Scientist: An arginine sits on one of the target's strands, in a site that mixes charged and nonpolar side chains. The target is a SnoaL-like domain-containing protein from Actinomycetota, and the design is a 75-residue minibinder.

Target sequence: MASQNIEAIRACYAGFRDRDVEGILSGMHPDVEWVHPDGMAKYGLGGTKLGHAGIKEFLAHVPTVLGGMKLSPQEFIEQGDRVIVLGTREVTSRTGTTATLNFVHSWTMRDGRATRMEDIFDTVAFHELIES

Starting binder: MSEEEKEKIIEQLDRAIYRLLEISRKRNGDFPFYGGPYVFEIGGKEYVVPDSFKNSDIIKLIVALARKIKEVLES

Folding the sequences together gives this model.
Amino acid sequence: MASQNIEAIRACYAGFRDRDVEGILSGMHPDVEWVHPDGMAKYGLGGTKLGHAGIKEFLAHVPTVLGGMKLSPQEFIEQGDRVIVLGTREVTSRTGTTATLNFVHSWTMRDGRATRMEDIFDTVAFHELIES
Amino acid sequence: MSEEEKEKIIEQLDRAIYRLLEISRKRNGDFPFYGGPYVFEIGGKEYVVPDSFKNSDIIKLIVALARKIKEVLES
Repeated sequence: MASQNIEAIRACYAGFRDRDVEGILSGMHPDVEWVHPDGMAKYGLGGTKLGHAGIKEFLAHVPTVLGGMKLSPQEFIEQGDRVIVLGTREVTSRTGTTATLNFVHSWTMRDGRATRMEDIFDTVAFHELIES
Repeated sequence: MSEEEKEKIIEQLDRAIYRLLEISRKRNGDFPFYGGPYVFEIGGKEYVVPDSFKNSDIIKLIVALARKIKEVLES
């Protein structure tokens, strides 16, 4: 049986798959930090977004930048309150170009909900796809 | 490896991952990230992340260290 933390994180990924915002938020503390690389700031998608409202704003902004994204989390590595998730994602530009790119998510958990999620990836590759 | 040694190795790996996550986030941002090479130690062995590492190299290192935590936990 998977840990409470891994079950909560998998539910968040199921929410992403199903475009279910409330499902995504169900695994997040109200004070969650939703963090993306600084190199994404020029697309309005970088830095730290705060709380459920910050996540909602981020998710609503994504379609202005991308045509699509499908996450495939593959490995879950839990140590204490941290879960590192390794995987790939199929990312589609607004012009229809698709690439498979690696991601790392670092989840910090408290009482079975996330206080921080960091999305870490090669922003150069992502930038090239966005502008293809 | 003793349980005490495993715990120490895991703490060192986690600390290195934490720092590398921060470096990775900032190196590709709109803000300059100033610093010299990052040096860390795992099990008495020293590792150096030079300033010349691309963010893709740092991410590969994070992945390797995370997988090493899994190996130690399963050993």

How do the two meet?

Colleague: Mainly through two binder helices. The first faces that arginine, the target's R82, along with its I120 and D38. The second crosses the target's I77, I84 and L86. Every structure and binding outcome here is computed, and none is measured. Each mutation is in the binder, and each mutant is compared with the baseline, the best design so far.

Scientist: Is the L73Q mutant going to bind the target worse?

Colleague: No, it's predicted to bind better. The leucine, late in the second helix, only grazes the target's E78 and Q79. Glutamine hydrogen bonds to the backbone of E78 and to Q79, so an amide probably suits this polar spot better than a hydrocarbon does. L73Q joins the baseline.

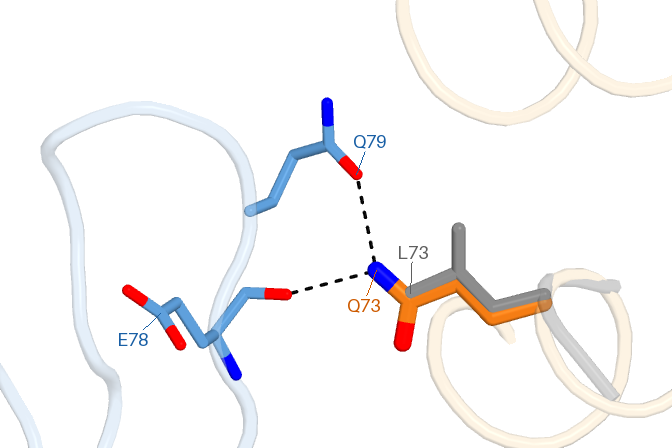
L73Q beside the target's E78 and Q79, with the old side chain in gray, the new one in orange and target residues in blue. Each close-up shows one of several predicted models, with close polar atoms joined by dashes; the description keeps to bonds found in a majority of the models.

Scientist: Would you keep Y18D or drop it?

Colleague: Keep it; predicted binding improves. The tyrosine in the first helix rests against the target's R82, whereas aspartate forms a salt bridge with it. The binder's D14 already pairs with that arginine, and a second negative charge seems to outweigh some lost packing against the target's V35, L86 and S106. The baseline is now L73Q/Y18D.

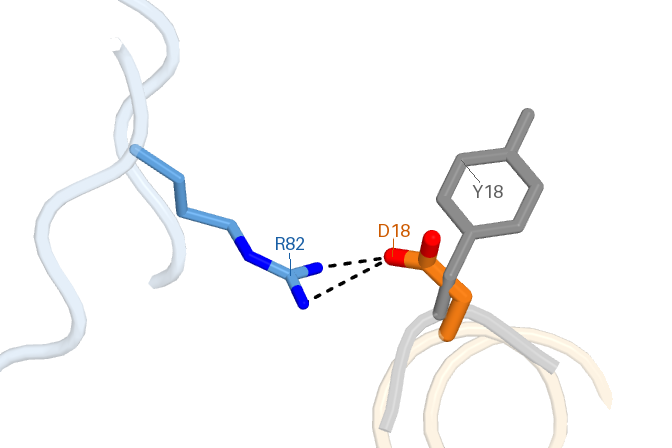
Y18D with the target's R82.

Scientist: Does K70A do anything to binding at all?

Colleague: Not really, it's predicted to be neutral. Lysine at this second-helix position leans on the target's I77, and so does alanine. That suggests the contact needs only the base of the side chain, with the charged tip adding little. The baseline retains K70.

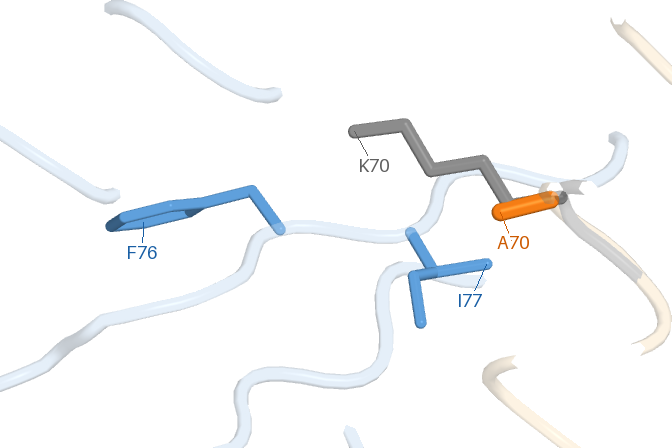
K70A near the target's F76 and I77.

Scientist: And A66I: good idea or bad idea for binding?

Colleague: Bad idea; predicted binding drops sharply. The alanine, in the second helix, sits against the target's I84. Isoleucine reaches both I84 and I77, but the binder's I69 shifts from the target's I77 to Q79, and its I10 loses Q79. I infer that there's little room here and the extra bulk displaces other contacts. A66 stays.

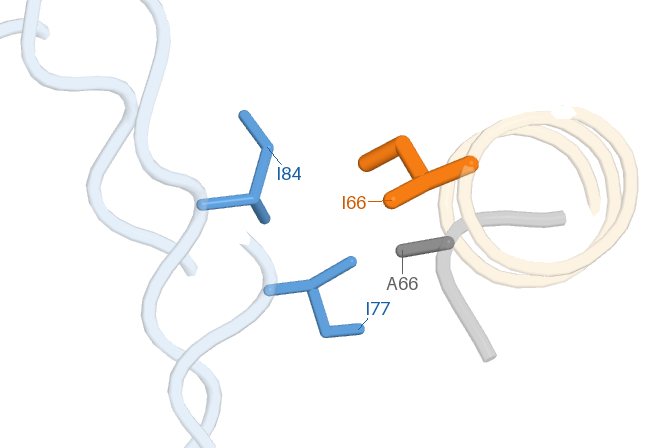
A66I with the target's I77 and I84.

Scientist: With R67K, is binding to the target tightened or loosened?

Colleague: Seemingly neither, going by the prediction. Arginine makes a salt bridge from the second helix to the target's E75. Lysine preserves it and also touches the target's L86. One long, positive side chain apparently stands in for the other, and the baseline is unchanged.

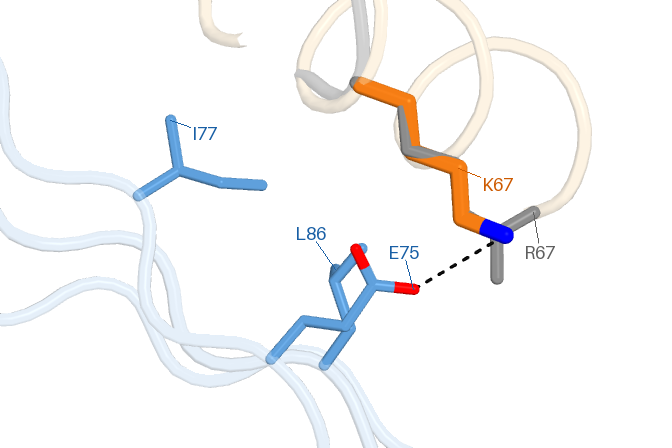
R67K among the target's E75, I77 and L86.

Scientist: Characterise the binding outcome of I69P.

Colleague: Impaired binding, as modelled. Isoleucine lies against the target's I77, while proline meets Q79 instead. The binder's K70 also loses I77, and its Q73 loses the hydrogen bonds to E78 and Q79, though new contacts appear elsewhere. Proline has no backbone NH to sustain a helix, so it may distort this end of the second one. I69 remains.

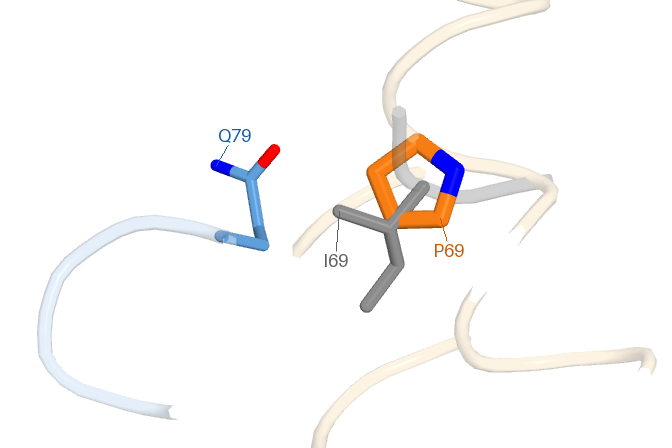
I69P near the target's Q79, with the old binder laid onto the new pose.

Scientist: Will the R25N mutant bind worse?

Colleague: Yes, far worse in the prediction. In the baseline, this first-helix arginine forms a salt bridge with the target's E118, although it also lies near the like-charged R116. Asparagine keeps the backbone-to-backbone hydrogen bond with the target's D38 but offers E118 only a hydrogen bond. Presumably the short, polar side chain gives up the charge pair without enough packing to compensate. R25 stays.

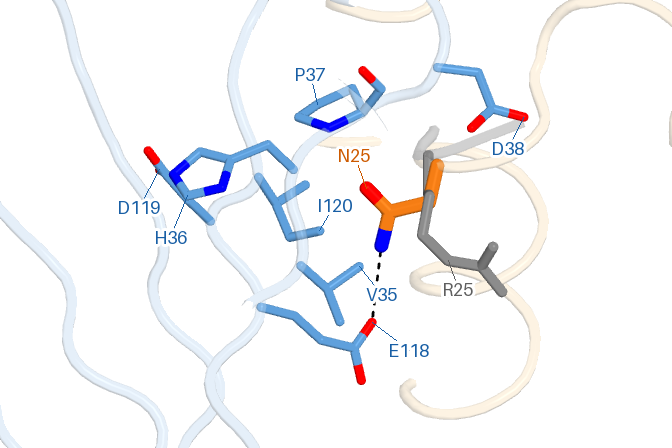
R25N with the target's V35 to D38 and E118 to I120.

Scientist: Is N55R one to keep or to drop?

Colleague: Drop it; computed binding suffers. In the baseline, this asparagine early in the second helix touches the target's D122 and hydrogen bonds to T123. Arginine does both and adds packing against T123, so the contacts don't explain the loss. It forms no salt bridge with D122, despite the opposite charges.

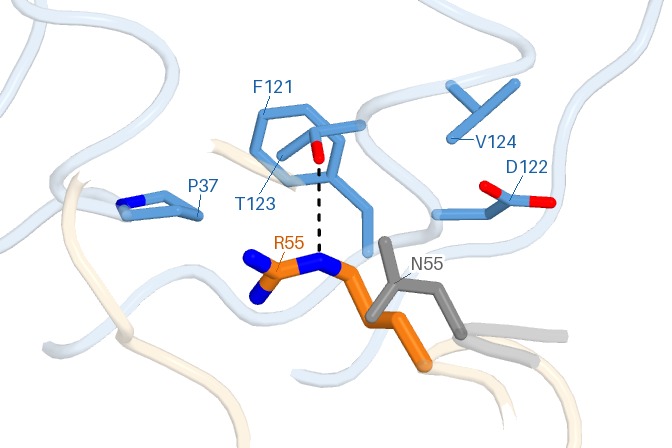
N55R near the target's P37 and F121 to V124.

Scientist: Does K26R make any difference to binding?

Colleague: Not really, the prediction is neutral. Both lysine and arginine merely brush the target's D38 from the first helix. Elsewhere, the binder's R25 gains contact with the target's I120 while its I59 loses it. Position 26 looks too peripheral for this swap to matter, and K26 stays.

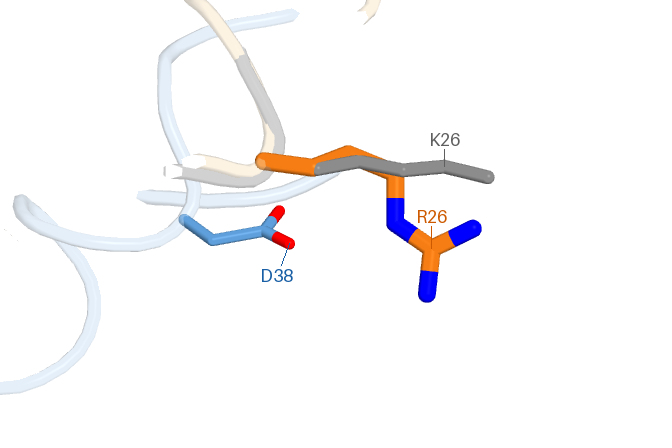
K26R beside the target's D38.

Scientist: What about V63S, a good idea or a bad one?

Colleague: Neither, really. Predicted binding holds steady. Valine in the middle of the second helix touches the target's L86, and the smaller, polar serine still does. The binder's R67 also settles against the target's E75 and L86, which may offset any lost packing. The baseline keeps its valine.

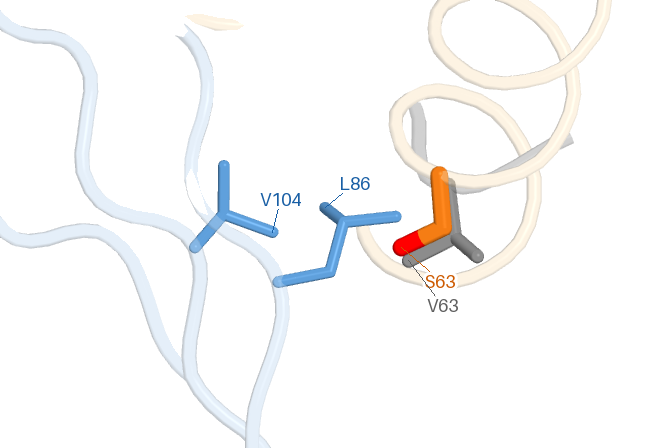
V63S with the target's L86 and V104.

Scientist: Does R67Q tighten binding or loosen it?

Colleague: Neither, by the look of the model. Glutamine replaces the salt bridge to the target's E75 with a hydrogen bond, and it lies against both E75 and L86. Taken with the lysine result, this suggests that a long side chain able to donate a hydrogen bond is enough, charged or not. R67 remains.

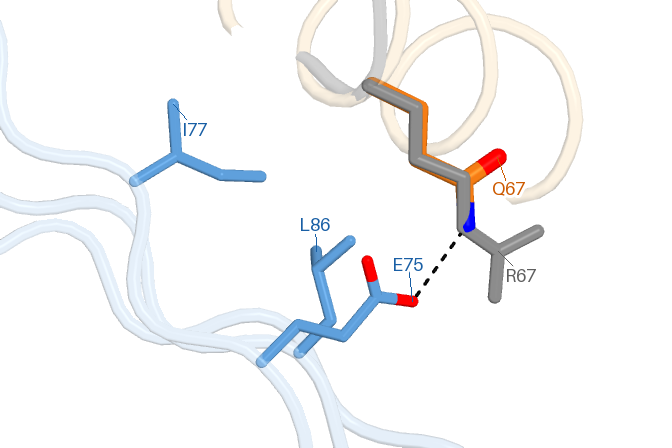
R67Q among the target's E75, I77 and L86.

Scientist: How would you characterise the outcome of L21I?

Colleague: Improved binding, according to the prediction. In the baseline, this first-helix leucine contacts the target's I120. Isoleucine holds that contact and adds one with E118. The two side chains are the same size and both nonpolar, so the gain probably comes from shape, with isoleucine branching closer to the backbone. The baseline becomes L73Q/Y18D/L21I.

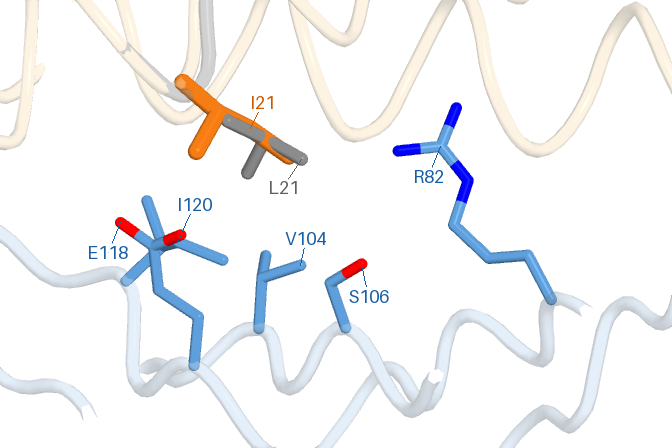
L21I among the target's R82, V104, S106, E118 and I120.

Scientist: At that same position, is I21Q going to bind worse?

Colleague: Yes, it's predicted to be worse. Glutamine still touches the target's I120 and hydrogen bonds to R82, S106 and E118, but the packing against E118 goes, as does the contact between the binder's D30 and the target's V124. An amide must shed water to enter an interface, and these bonds may not repay that cost as well as a close nonpolar fit does. I21 stays.

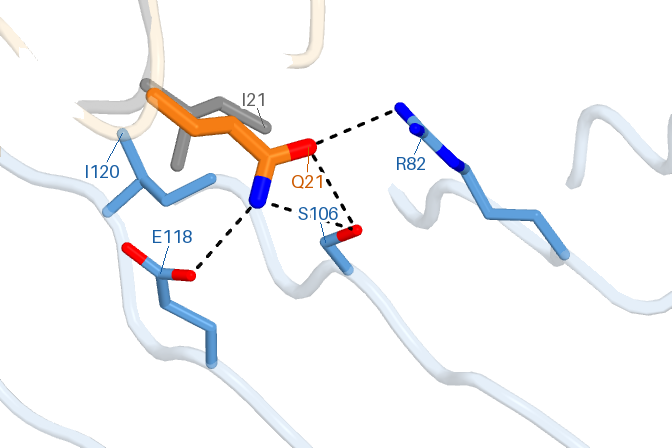
I21Q with the target's R82, S106, E118 and I120.

Scientist: Would you keep or drop A66F?

Colleague: Drop it; binding is predicted to suffer badly. Phenylalanine meets the target's I84 as alanine does, and the binder's K70 gains a salt bridge with E75. But the first helix loses contacts: I17 with the target's I84, I21 with E118, and the backbone hydrogen bond between D14 and the target's R82. As with isoleucine, bulk here seems to keep the binder from seating closely.

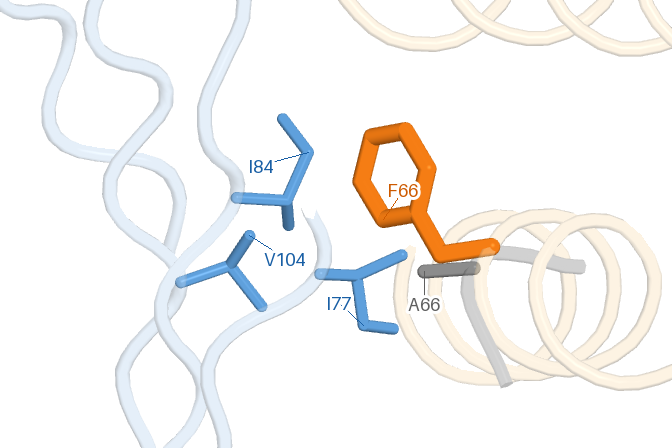
A66F among the target's I77, I84 and V104.

Scientist: Does I10L affect binding at all?

Colleague: Not really, it's computed to be neutral. Either side chain rests against the target's Q79 from early in the first helix. Unlike position 21, this spot seems indifferent to where the side chain branches. The baseline retains I10.

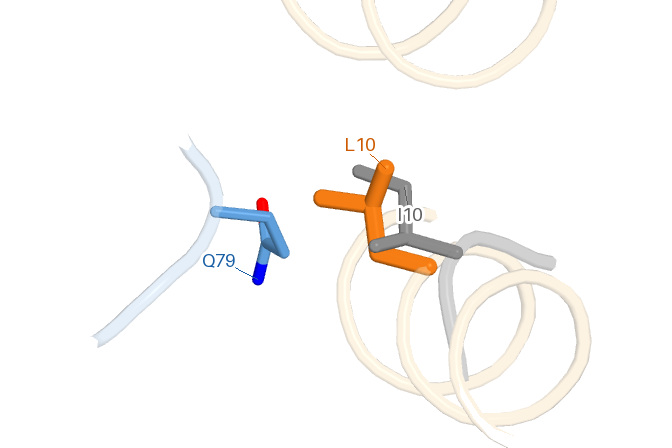
I10L beside the target's Q79.

Scientist: Is V63A a good or bad idea for binding?

Colleague: Neither; modelled binding stays level. Alanine still reaches the target's L86, as valine does. The binder's R67 gains packing against the target's E75, while its I17 loses I84. This agrees with the serine result, since valine's full size appears unnecessary. Nothing is carried forward.

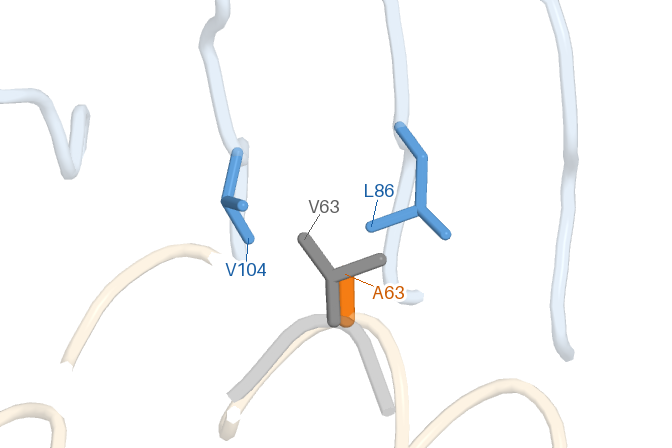
V63A with the target's L86 and V104.

Scientist: With R25L, is binding tighter or looser?

Colleague: Seemingly neither, in the model. Leucine gives up the salt bridge to the target's E118, but it escapes the like charge of R116 and nestles against V35, H36, P37, E118 and I120. The backbone bond to the target's D38 survives, and the binder's K26 gains a salt bridge with D38. These gains plausibly make up for the lost charge pair in a way asparagine can't. R25 remains in the baseline.

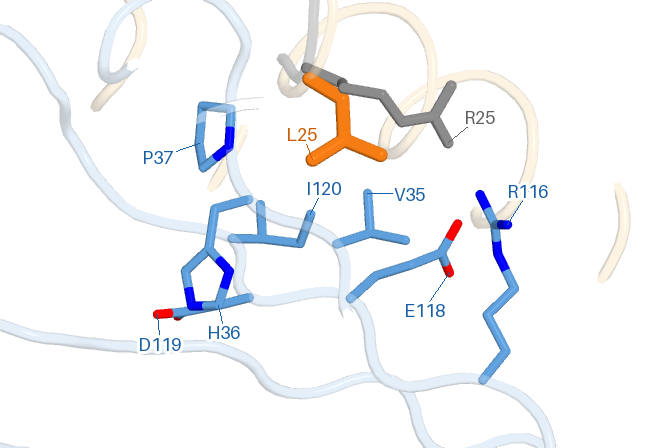
R25L with the target's V35 to P37, R116 and E118 to I120.

Scientist: Characterise what V63M does to binding.

Colleague: Unchanged binding is the prediction. Methionine keeps valine's contact with the target's L86 and extends to N102 and V104, and the binder's K70 gains a hydrogen bond to the target's F76 backbone. The added contacts bring no clear benefit. With serine and alanine also neutral, the position looks tolerant, and V63 stays.

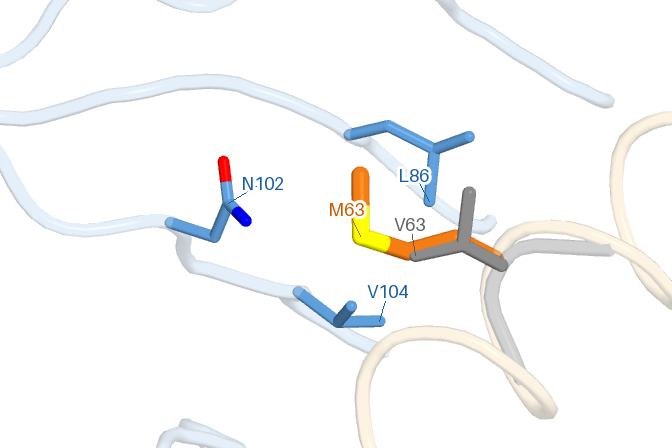
V63M among the target's L86, N102 and V104.

Scientist: Is the R25Y mutant going to bind worse?

Colleague: Yes, the prediction is worse. Tyrosine keeps the backbone bond to the target's D38, hydrogen bonds to the backbones of V35 and D119, and lies against V35, H36, P37, D119 and I120. However, the E118 salt bridge is gone, the binder's I21 loses E118, and its D30 loses the target's V124. Perhaps the rigid ring disturbs its neighbours where leucine fits. The baseline stands.

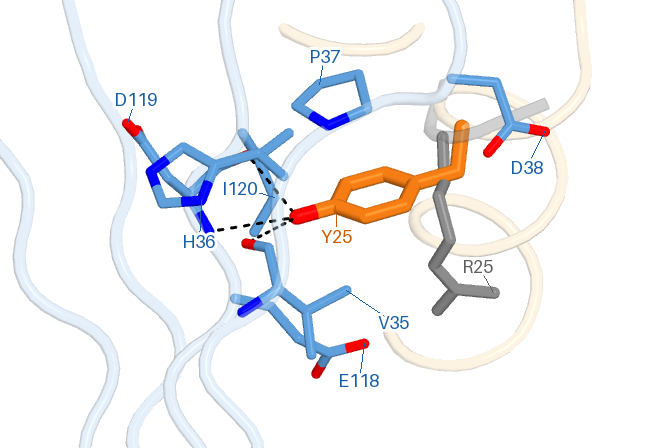
R25Y with the target's V35 to D38 and E118 to I120.

Scientist: Which design is best overall, then?

Colleague: Y18D/L21I/L73Q. It's predicted to bind far better than the starting design, and its interface is modelled with confidence.

Final binder: MSEEEKEKIIEQLDRAIDRLIEISRKRNGDFPFYGGPYVFEIGGKEYVVPDSFKNSDIIKLIVALARKIKEVQES

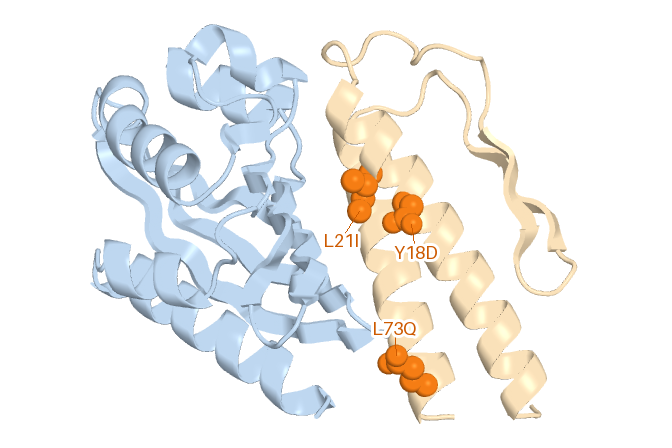
The final complex, with the target in pale blue, the binder in pale orange and the side chains that differ from the start as orange spheres.

Scientist: So what does this target want from a binder?

Colleague: The predictions favor nonpolar contacts along its strands, with matched polar partners around them. On the binder's first helix, that means acidic residues at 14 and 18 for the target's R82, and isoleucine at 21 against E118 and I120. Position 25 bonds through its backbone to the target's D38, and does equally well with arginine pairing to E118 or leucine packing nearby.

On the second helix, they favor a small alanine at 66 over the target's I84, isoleucine at 69 against I77, and glutamine at 73 to hydrogen bond with E78 and Q79. At 67, arginine, lysine or glutamine can serve the target's E75. Binder positions 10, 26, 63 and 70 tolerate the substitutions tried.

Above all, the predictions argue against bulk at 66 and asparagine at 25, and also against tyrosine at 25, glutamine at 21, arginine at 55 and proline at 69. Extra contacts at one position are no guarantee of better predicted binding, particularly when they come at the expense of contacts elsewhere.